A phenylalanine on one of the target's helices, with a tryptophan as its next neighbour, lay at the heart of this binding site. The target was a DUF6922 domain-containing protein from Bacteroidota, possibly a single domain of it, and the binder was a 117-residue nanobody. Everything said here about structures, outcomes and binding came from computed predictions rather than measurements.

Target sequence: MANELPPAVRAALWSLDTGRIDLDRHRQRIVTNILNLGTHEAVTWLFKTYPRERIAEVVAYPRPGEWDRRSLNFWALVFDVEPRMTSRF

Starting nanobody: QVQLQESGGGLVEAGGSLRLSCLGSGLIFRLVIMGWFRQAPGKEREFVASILVGDGITNYADSVKGRFTISRDNAKNTVYLQMSSLKPEDTAVYYCAGQGSRGLYVWGQGTQVTVSS

Backbone model:
Amino acid sequence: MANELPPAVRAALWSLDTGRIDLDRHRQRIVTNILNLGTHEAVTWLFKTYPRERIAEVVAYPRPGEWDRRSLNFWALVFDVEPRMTSRF
Amino acid sequence: QVQLQESGGGLVEAGGSLRLSCLGSGLIFRLVIMGWFRQAPGKEREFVASILVGDGITNYADSVKGRFTISRDNAKNTVYLQMSSLKPEDTAVYYCAGQGSRGLYVWGQGTQVTVSS
């Protein structure tokens, strides 16, 4: 099916109902999961699907508890952003 | 297990060129991104360039665009940083690093680049 997500992407999005994925609405969760858990196929898809700035925005405003610390630090360096948690706690 | 080793650093005159190499060993293809970073004395480590392992999408810091090129040779398990039009402000220890899924990440030990005026 031409519109299905690649298997590697589906594997990174196990917590979402992949039958109704909205790339704009679910951007935060999609970017977070793929940068933390994705294989090179999923990461490649991510960079082909979203403009770089839209990916960097998620890294700059990470949701608490959703990120592996080392992944966040590495991608923050790559995008040259200082992450600011979206929750005060 | 993945290990990275940088080489190719040295002293070069301003305006000159230098090629850094990052030799990967172990399961280097488990990485999803590789990159070059640098740190000058007394400064924070900064991003220089990156390349995605999957299809080779590259990205560069503004300060090096047009002067530096990152590339990869899968047959040699090596990532390169070709530096040209070097400036004294490019003087730093250059680090190769990579990240994979589930917290896999690796840094090399660094190679010194010194650009004299």

Residues are numbered sequentially along each chain, not by an antibody scheme. That phenylalanine, the target's Phe74, formed a hydrophobic patch with Trp75, Leu77 and Val78, which the nanobody covered with Ile33 of CDR1 and framework residues Phe37, Phe47 and Trp107. CDR2 lay along the target helix running from His40 to Lys48, while CDR3 reached the target's Asn36, Leu37, Arg70 and Ser71.

## Design 1: Leu52 in CDR2

L52W was predicted to destabilize the complex severely. The nanobody's Leu52 had rested against the target's Val43 and Phe47, and with tryptophan there, the model could not place the nanobody reliably. The indole ring was probably too bulky for the space beside that helix.

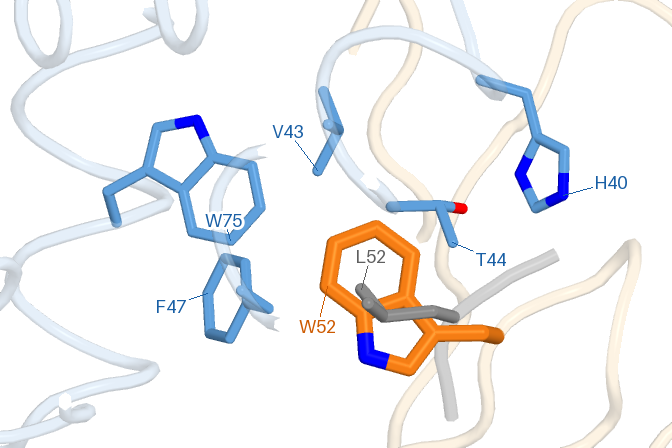
L52W near the target's Val43 and Phe47, with the old side chain in gray, the new one in orange and target residues in blue. Dashes in these pictures mark polar contacts in a single prediction; the discussion ignores those that don't recur across predictions.

## Design 2: Arg30 and Val32 in CDR1

R30E+V32T ranked about level with the starting nanobody, which remained the running best. Position 30 made no lasting contact with either charge. Threonine, shaped much like valine but carrying a hydroxyl, kept the same company: the target's Thr39, His40 and Val43. New contacts from the nanobody's Ile57 and Gln99 brought no net benefit.

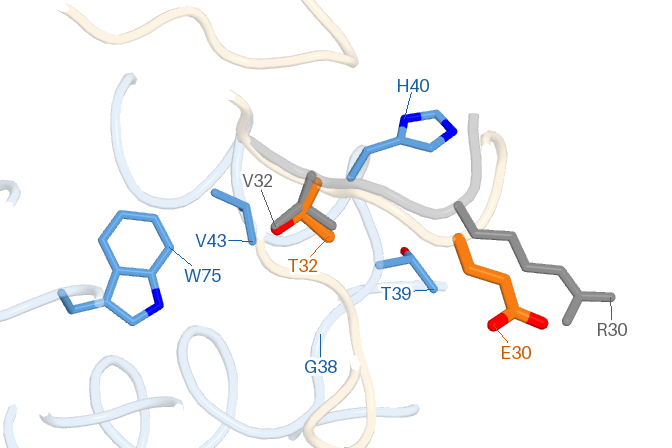
R30E+V32T, shown with the target's Thr39, His40 and Val43.

## Design 3: Tyr105 in CDR3

With Y105V, the modelled interface improved greatly, and this became the running best. Tyrosine had leaned on the target's Arg70, whereas valine touched both Arg70 and Phe74. Elsewhere, the nanobody's Phe37 reached the target's Val78, its Ile57 met Lys48, and its Gln99 formed a hydrogen bond to Trp75. A compact hydrophobic side chain may have let the nanobody settle more closely around Phe74. The Ile57 and Gln99 contacts had also appeared in design 2, so they were unlikely to explain the gain on their own.

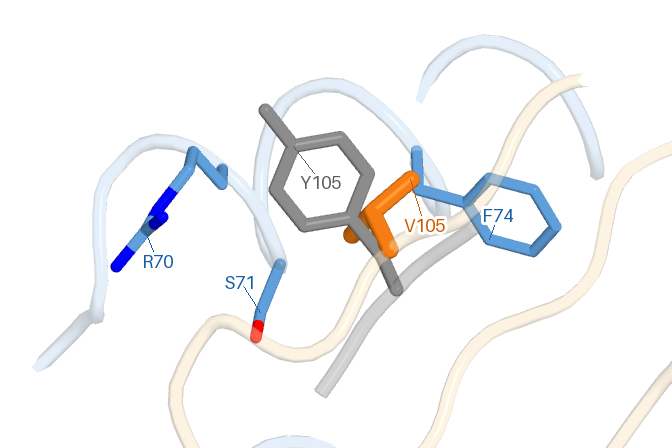
Y105V beside the target's Arg70, Ser71 and Phe74.

## Design 4: Val53 in CDR2

V53P made the nanobody far less likely to bind, by the model. Valine had lain against the target's His40, and the proline variant had no dependable docked arrangement. Proline restricts the backbone and removes its amide hydrogen, which may have distorted CDR2.

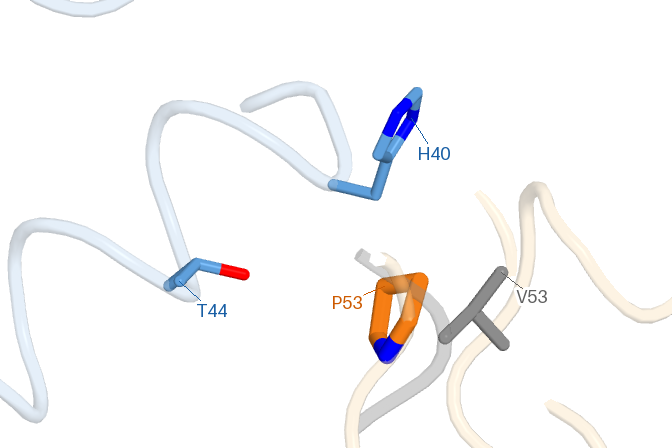
V53P with the target's His40 and Thr44.

## Design 5: Val32 in CDR1

V32L left the ranking essentially unchanged and was not kept. Leucine still touched the target's Thr39 and His40 but lost Val43. The backbone of the nanobody's Phe29 gained a hydrogen bond to His40, and its Ser101 traded packing against the target's Leu37 for a hydrogen bond to that residue's backbone. These exchanges apparently balanced out.

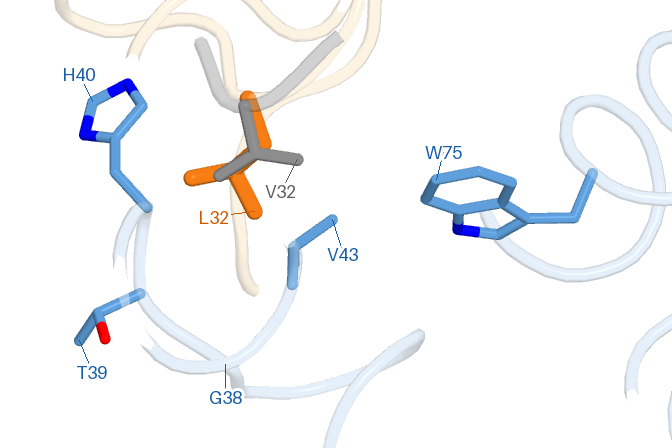
V32L near the target's Thr39, His40 and Val43.

## Design 6: Val32 in CDR1

V32A also ranked alongside the running best without replacing it. Alanine stayed in contact with the target's His40 and Val43 but no longer reached Thr39. The nanobody's Ile33 also let go of the target's Val78, and its Leu52 of Val43. The full bulk of valine seemed dispensable here.

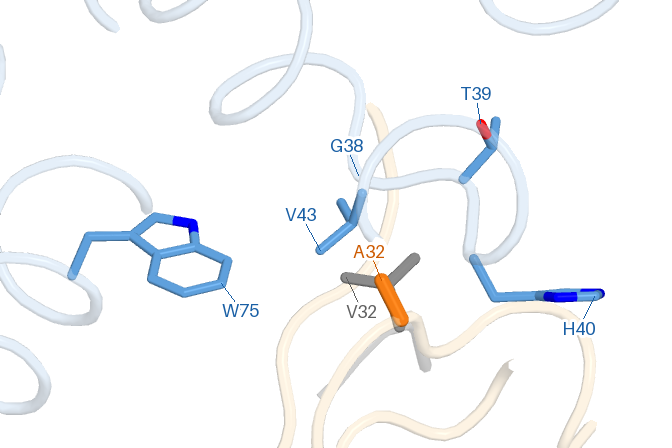
V32A against the target's His40 and Val43, with Thr39 nearby.

## Design 7: Gly103 in CDR3

G103L made no clear difference to the predicted stability of the complex, and glycine stayed. Its backbone had formed hydrogen bonds to the target's Arg70 and Ser71. Leucine instead paired its backbone with that of the target's Asn36 and lay against Asn36, Leu37 and Asp68. Some packing by the nanobody's Ile33, Leu52 and Ile57 was lost, and its Glu44 came close to the target's like-charged Glu82, which may have offset the gains.

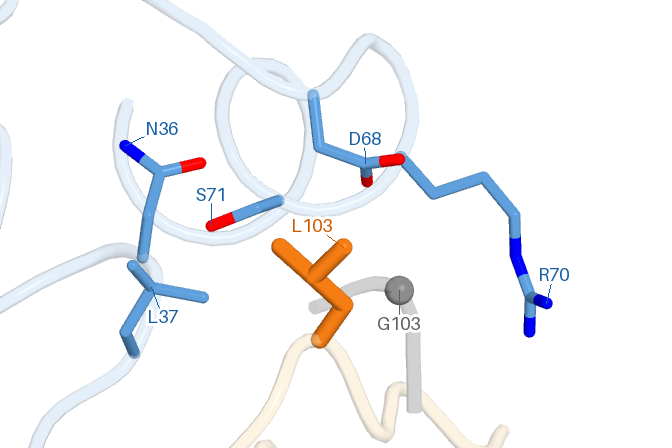
G103L among the target's Asn36, Leu37, Asp68, Arg70 and Ser71.

## Design 8: Val32 in CDR1

With V32I, the modelled interface held steady, and the running best stood. Isoleucine matched valine's contacts with the target's Thr39, His40 and Val43. The backbones of the nanobody's Phe29 and Leu31 gained hydrogen bonds to His40, while its Phe37 lost the target's Val78. Position 32 looked tolerant of modest changes in size.

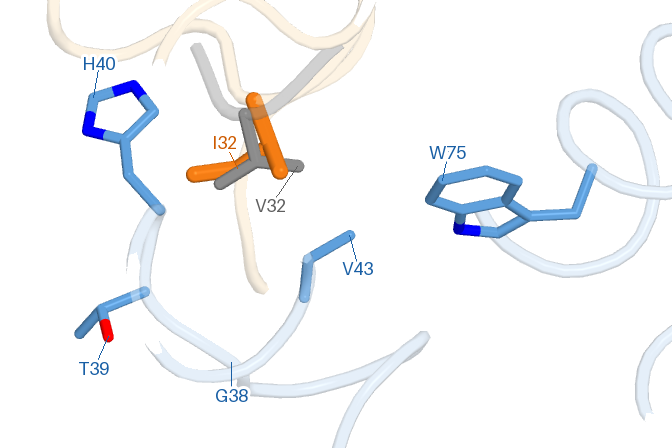
V32I with the target's Thr39, His40 and Val43.

## Design 9: Gly54 in CDR2

G54S left the nanobody about as likely to bind, by the model, and was set aside. Glycine had only grazed the target's His40 and Thr44, whereas serine sat against His40. The nanobody's Phe29 backbone gained a hydrogen bond to that histidine, but its Ile33 and Ser101 each lost some packing. There seemed to be room for a small side chain, though no reward.

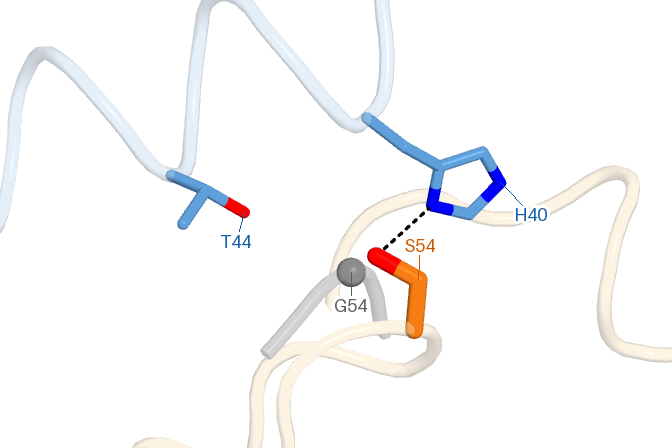
G54S next to the target's His40 and Thr44.

## Design 10: Leu52 and Asp55 in CDR2

L52Y+D55T ranked far worse, and the model found no trustworthy way to dock it. The nanobody's Leu52 had contacted the target's Val43 and Phe47, while its Asp55 had touched Thr44 and formed a salt bridge with Lys48. Tyrosine may have crowded the helix, as tryptophan seemed to, and threonine could not supply the negative charge. Either mutation, or both, could have been responsible.

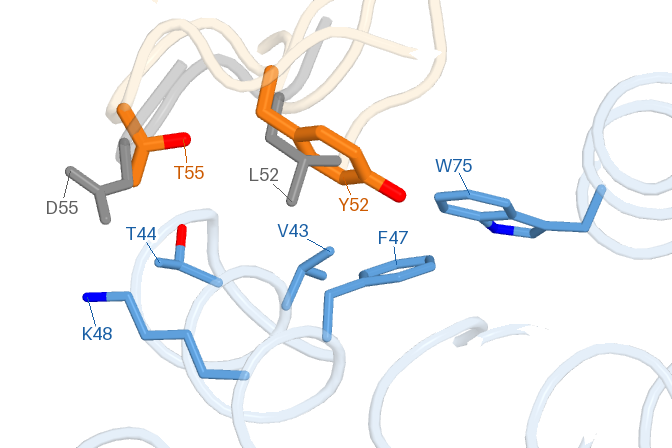
L52Y+D55T along the target's Val43, Thr44, Phe47 and Lys48.

## Design 11: Gly98 in CDR3

G98V ranked much the same as the running best and was dropped. Valine, like glycine, only brushed the target's Phe74, so the added carbons found little to cover. The nanobody's Ile33 and Leu52 lost some packing, and its Asp55 lost the salt bridge to the target's Lys48, suggesting that this charge pair was not essential.

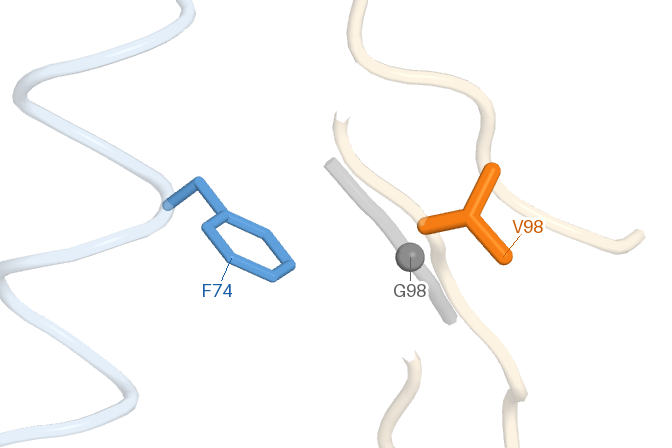
G98V near the target's Phe74.

## Design 12: Arg102 in CDR3

R102G was predicted neither to stabilize nor to destabilize the complex appreciably, and arginine stayed. Its contact had been a backbone-to-backbone hydrogen bond with the target's Asn36, which glycine made too. Only the packing of the nanobody's Gln99 against the target's Ser71 disappeared. The arginine side chain appeared to contribute little.

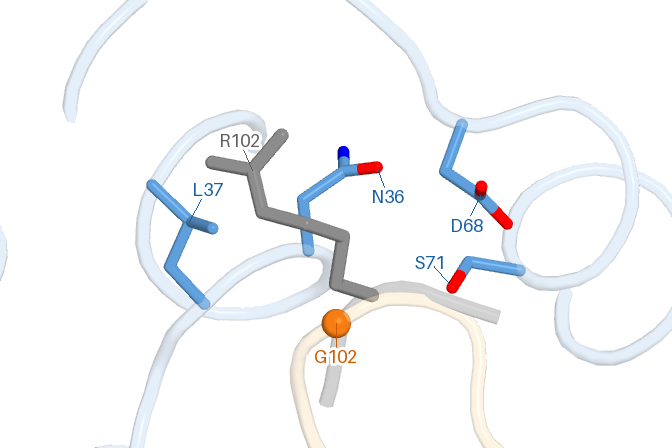
R102G beside the target's Asn36 and Leu37.

## Design 13: Ile33 in CDR1

With I33Y, the modelled interface deteriorated sharply. Tyrosine kept isoleucine's contacts with the target's Phe74, Trp75 and Val78, and even added the target's Phe47. However, the nanobody's Leu52 came away from Val43, and its Gly103 lost the hydrogen bond to Arg70. A large ring with a polar tip probably fitted this hydrophobic patch poorly, despite touching more of it.

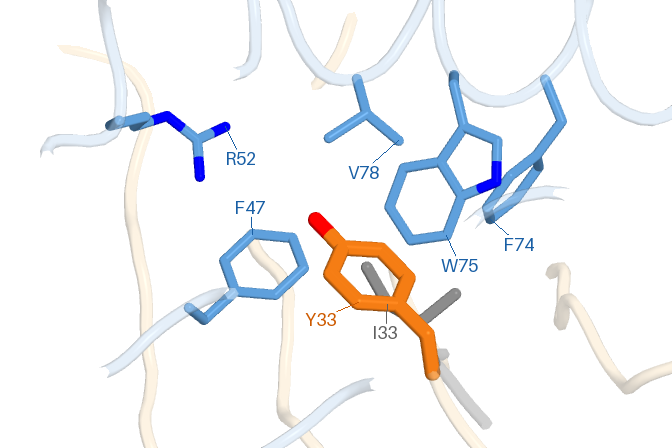
I33Y among the target's Phe47, Phe74, Trp75 and Val78.

## Design 14: Ser101 and Gly103 in CDR3

S101I+G103S made the nanobody less likely to bind, by the model. Position 101 moved from the target's Leu37 to Thr39. Ser103 gave up glycine's hydrogen bonds to the target's Arg70 and Ser71, touched Asp68, and bonded to the backbone of Asn36, while the nanobody's Arg102 lost its own bond to that residue. The loop seemed to have shifted unfavourably, though neither mutation was tested alone.

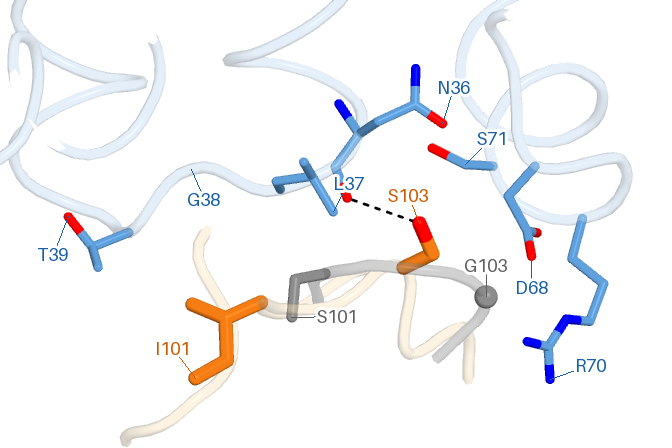
S101I+G103S with the target's Asn36, Leu37, Thr39, Asp68, Arg70 and Ser71.

## Design 15: Leu31 in CDR1 and Leu52 in CDR2

L31I+L52V was predicted to destabilize the complex badly, leaving its arrangement uncertain. The nanobody's Leu31 had scarcely met the target's His40, whereas its Leu52 had lain against Val43 and Phe47. Valine may have been too short to fill that space, though Ile31 could also have disturbed CDR1. Every design that replaced Leu52, with something larger or smaller, had fared very poorly.

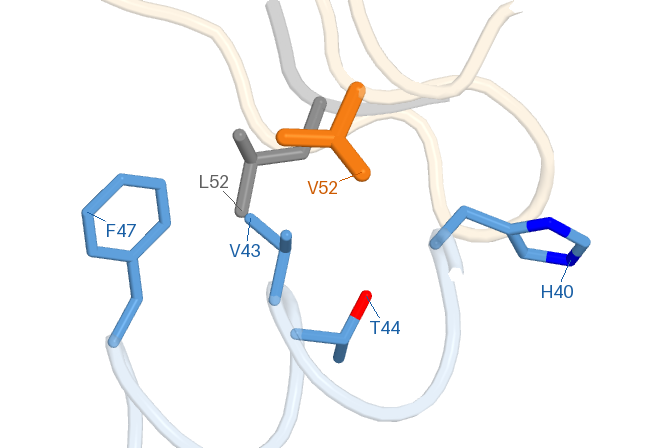
L52V near the target's Val43 and Phe47.

## Design 16: Gly54 in CDR2

G54Y ranked worse than the running best. Tyrosine rested on the target's His40, which glycine had only skimmed, and the nanobody's Ile33 lost the target's Val78. Serine had caused both changes without a penalty, so they did not explain the result. The ring may simply have been too large for this turn.

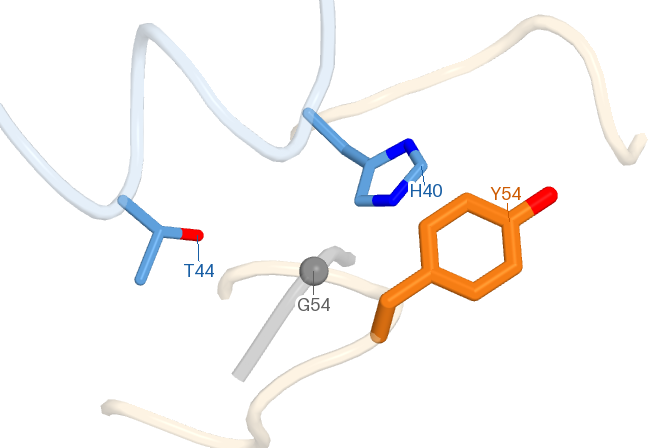
G54Y beside the target's His40 and Thr44.

## Design 17: Ser101 in CDR3

S101P was predicted to stabilize the complex, and it joined Y105V in a new running best. Proline touched the target's Leu37, just as serine had, while the nanobody's Gln99 lost its packing against Ser71. The contacts therefore offered little explanation. Proline may have held CDR3 in a suitable shape while giving Leu37 a less polar partner.

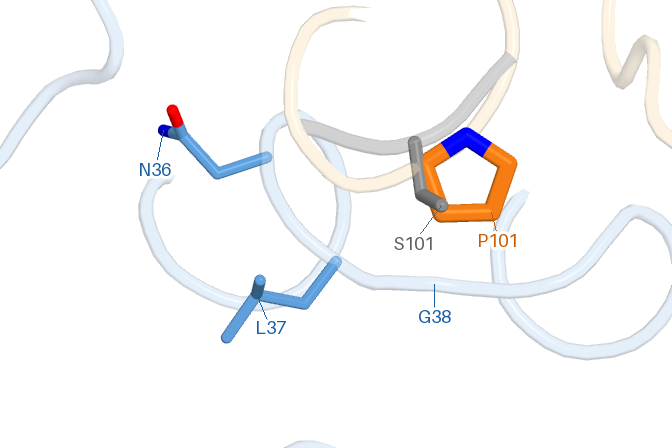
S101P with the target's Asn36, Leu37 and Gly38.

## Design 18: Val32 in CDR1 and Arg102 in CDR3

V32T+R102Y ranked better, and both mutations entered the running best. Threonine retained valine's contacts with the target's Thr39, His40 and Val43. Tyrosine preserved the backbone bond to the target's Asn36 and added packing against Leu37, although the nanobody's Gln99 and Gly103 lost their hydrogen bonds to Ser71. Covering a leucine with an aromatic ring was a plausible source of the gain, but neither mutation was tried on its own.

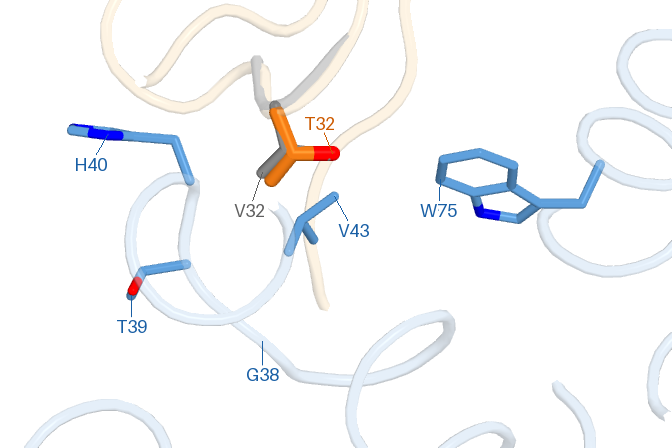
V32T near the target's Thr39, His40 and Val43.

## Design 19: Gly100 in CDR3

G100H caused the modelled interface to deteriorate markedly, and it was discarded. Glycine had lightly touched the target's Ser71, while histidine found no steady partner. The nanobody's Pro101 slid from the target's Leu37 to Thr39, its Tyr102 switched its backbone bond from Asn36 to Leu37, and its Gly103 lost Arg70. Glycine's small size or backbone freedom probably allowed CDR3 to sit in register.

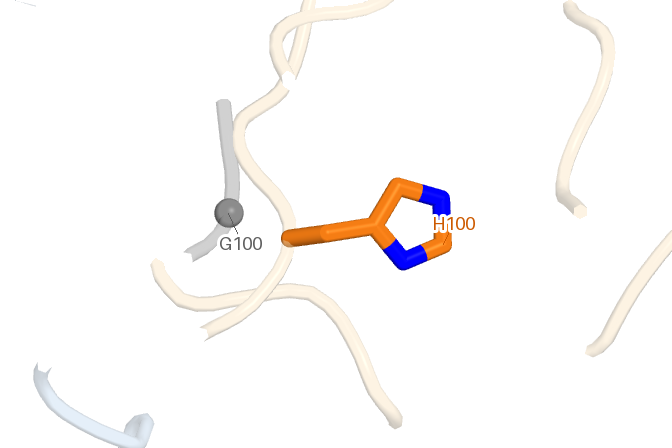
G100H, with no target residue close enough to be drawn.

## What this target wants

The best design overall was design 18, carrying V32T+S101P+R102Y+Y105V. It ranked far better than the starting nanobody, and its interface was predicted with confidence.

Final nanobody: QVQLQESGGGLVEAGGSLRLSCLGSGLIFRLTIMGWFRQAPGKEREFVASILVGDGITNYADSVKGRFTISRDNAKNTVYLQMSSLKPEDTAVYYCAGQGPYGLVVWGQGTQVTVSS

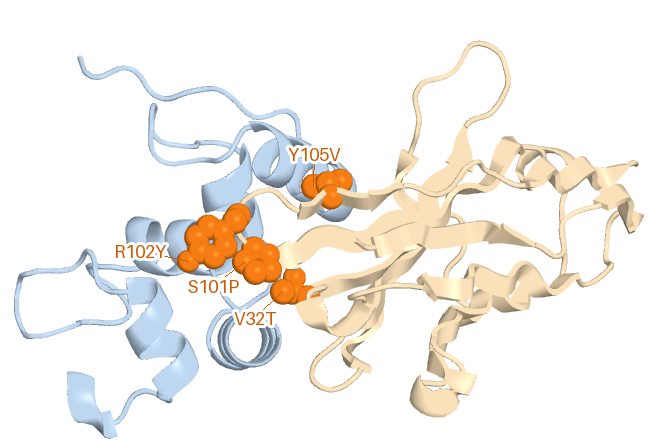
The whole final complex, with the target in pale blue, the nanobody in pale orange and the side chains that differ from the start as orange spheres.

The predictions favoured a close hydrophobic fit around the target's Phe74, Trp75, Leu77 and Val78. On the nanobody, that meant compact, branched side chains at Ile33 and Val105, supported by the framework aromatics Phe37, Phe47 and Trp107, with Gln99 hydrogen bonding to the target's Trp75 and the backbone of Leu35.

Along the target's His40 to Lys48 helix, the predictions favoured keeping the nanobody's Leu52 against the target's Phe47, its Val53 against His40, and a small residue at position 54. Its Asp55 complemented the target's Lys48, though that salt bridge appeared dispensable. Nanobody position 32 accepted a range of small and medium side chains.

In CDR3, they favoured glycine at position 100, proline at 101 against the target's Leu37, and a backbone at 102 that paired with the target's Asn36, with tyrosine there possibly adding useful cover for Leu37.

The things to avoid in the nanobody, by these predictions, were large rings at positions 33, 52, 54, 100 and 105, and proline at 53. Touching more of the target did not reliably help, and the favoured side chains seemed to be those that fitted while leaving the loops well seated.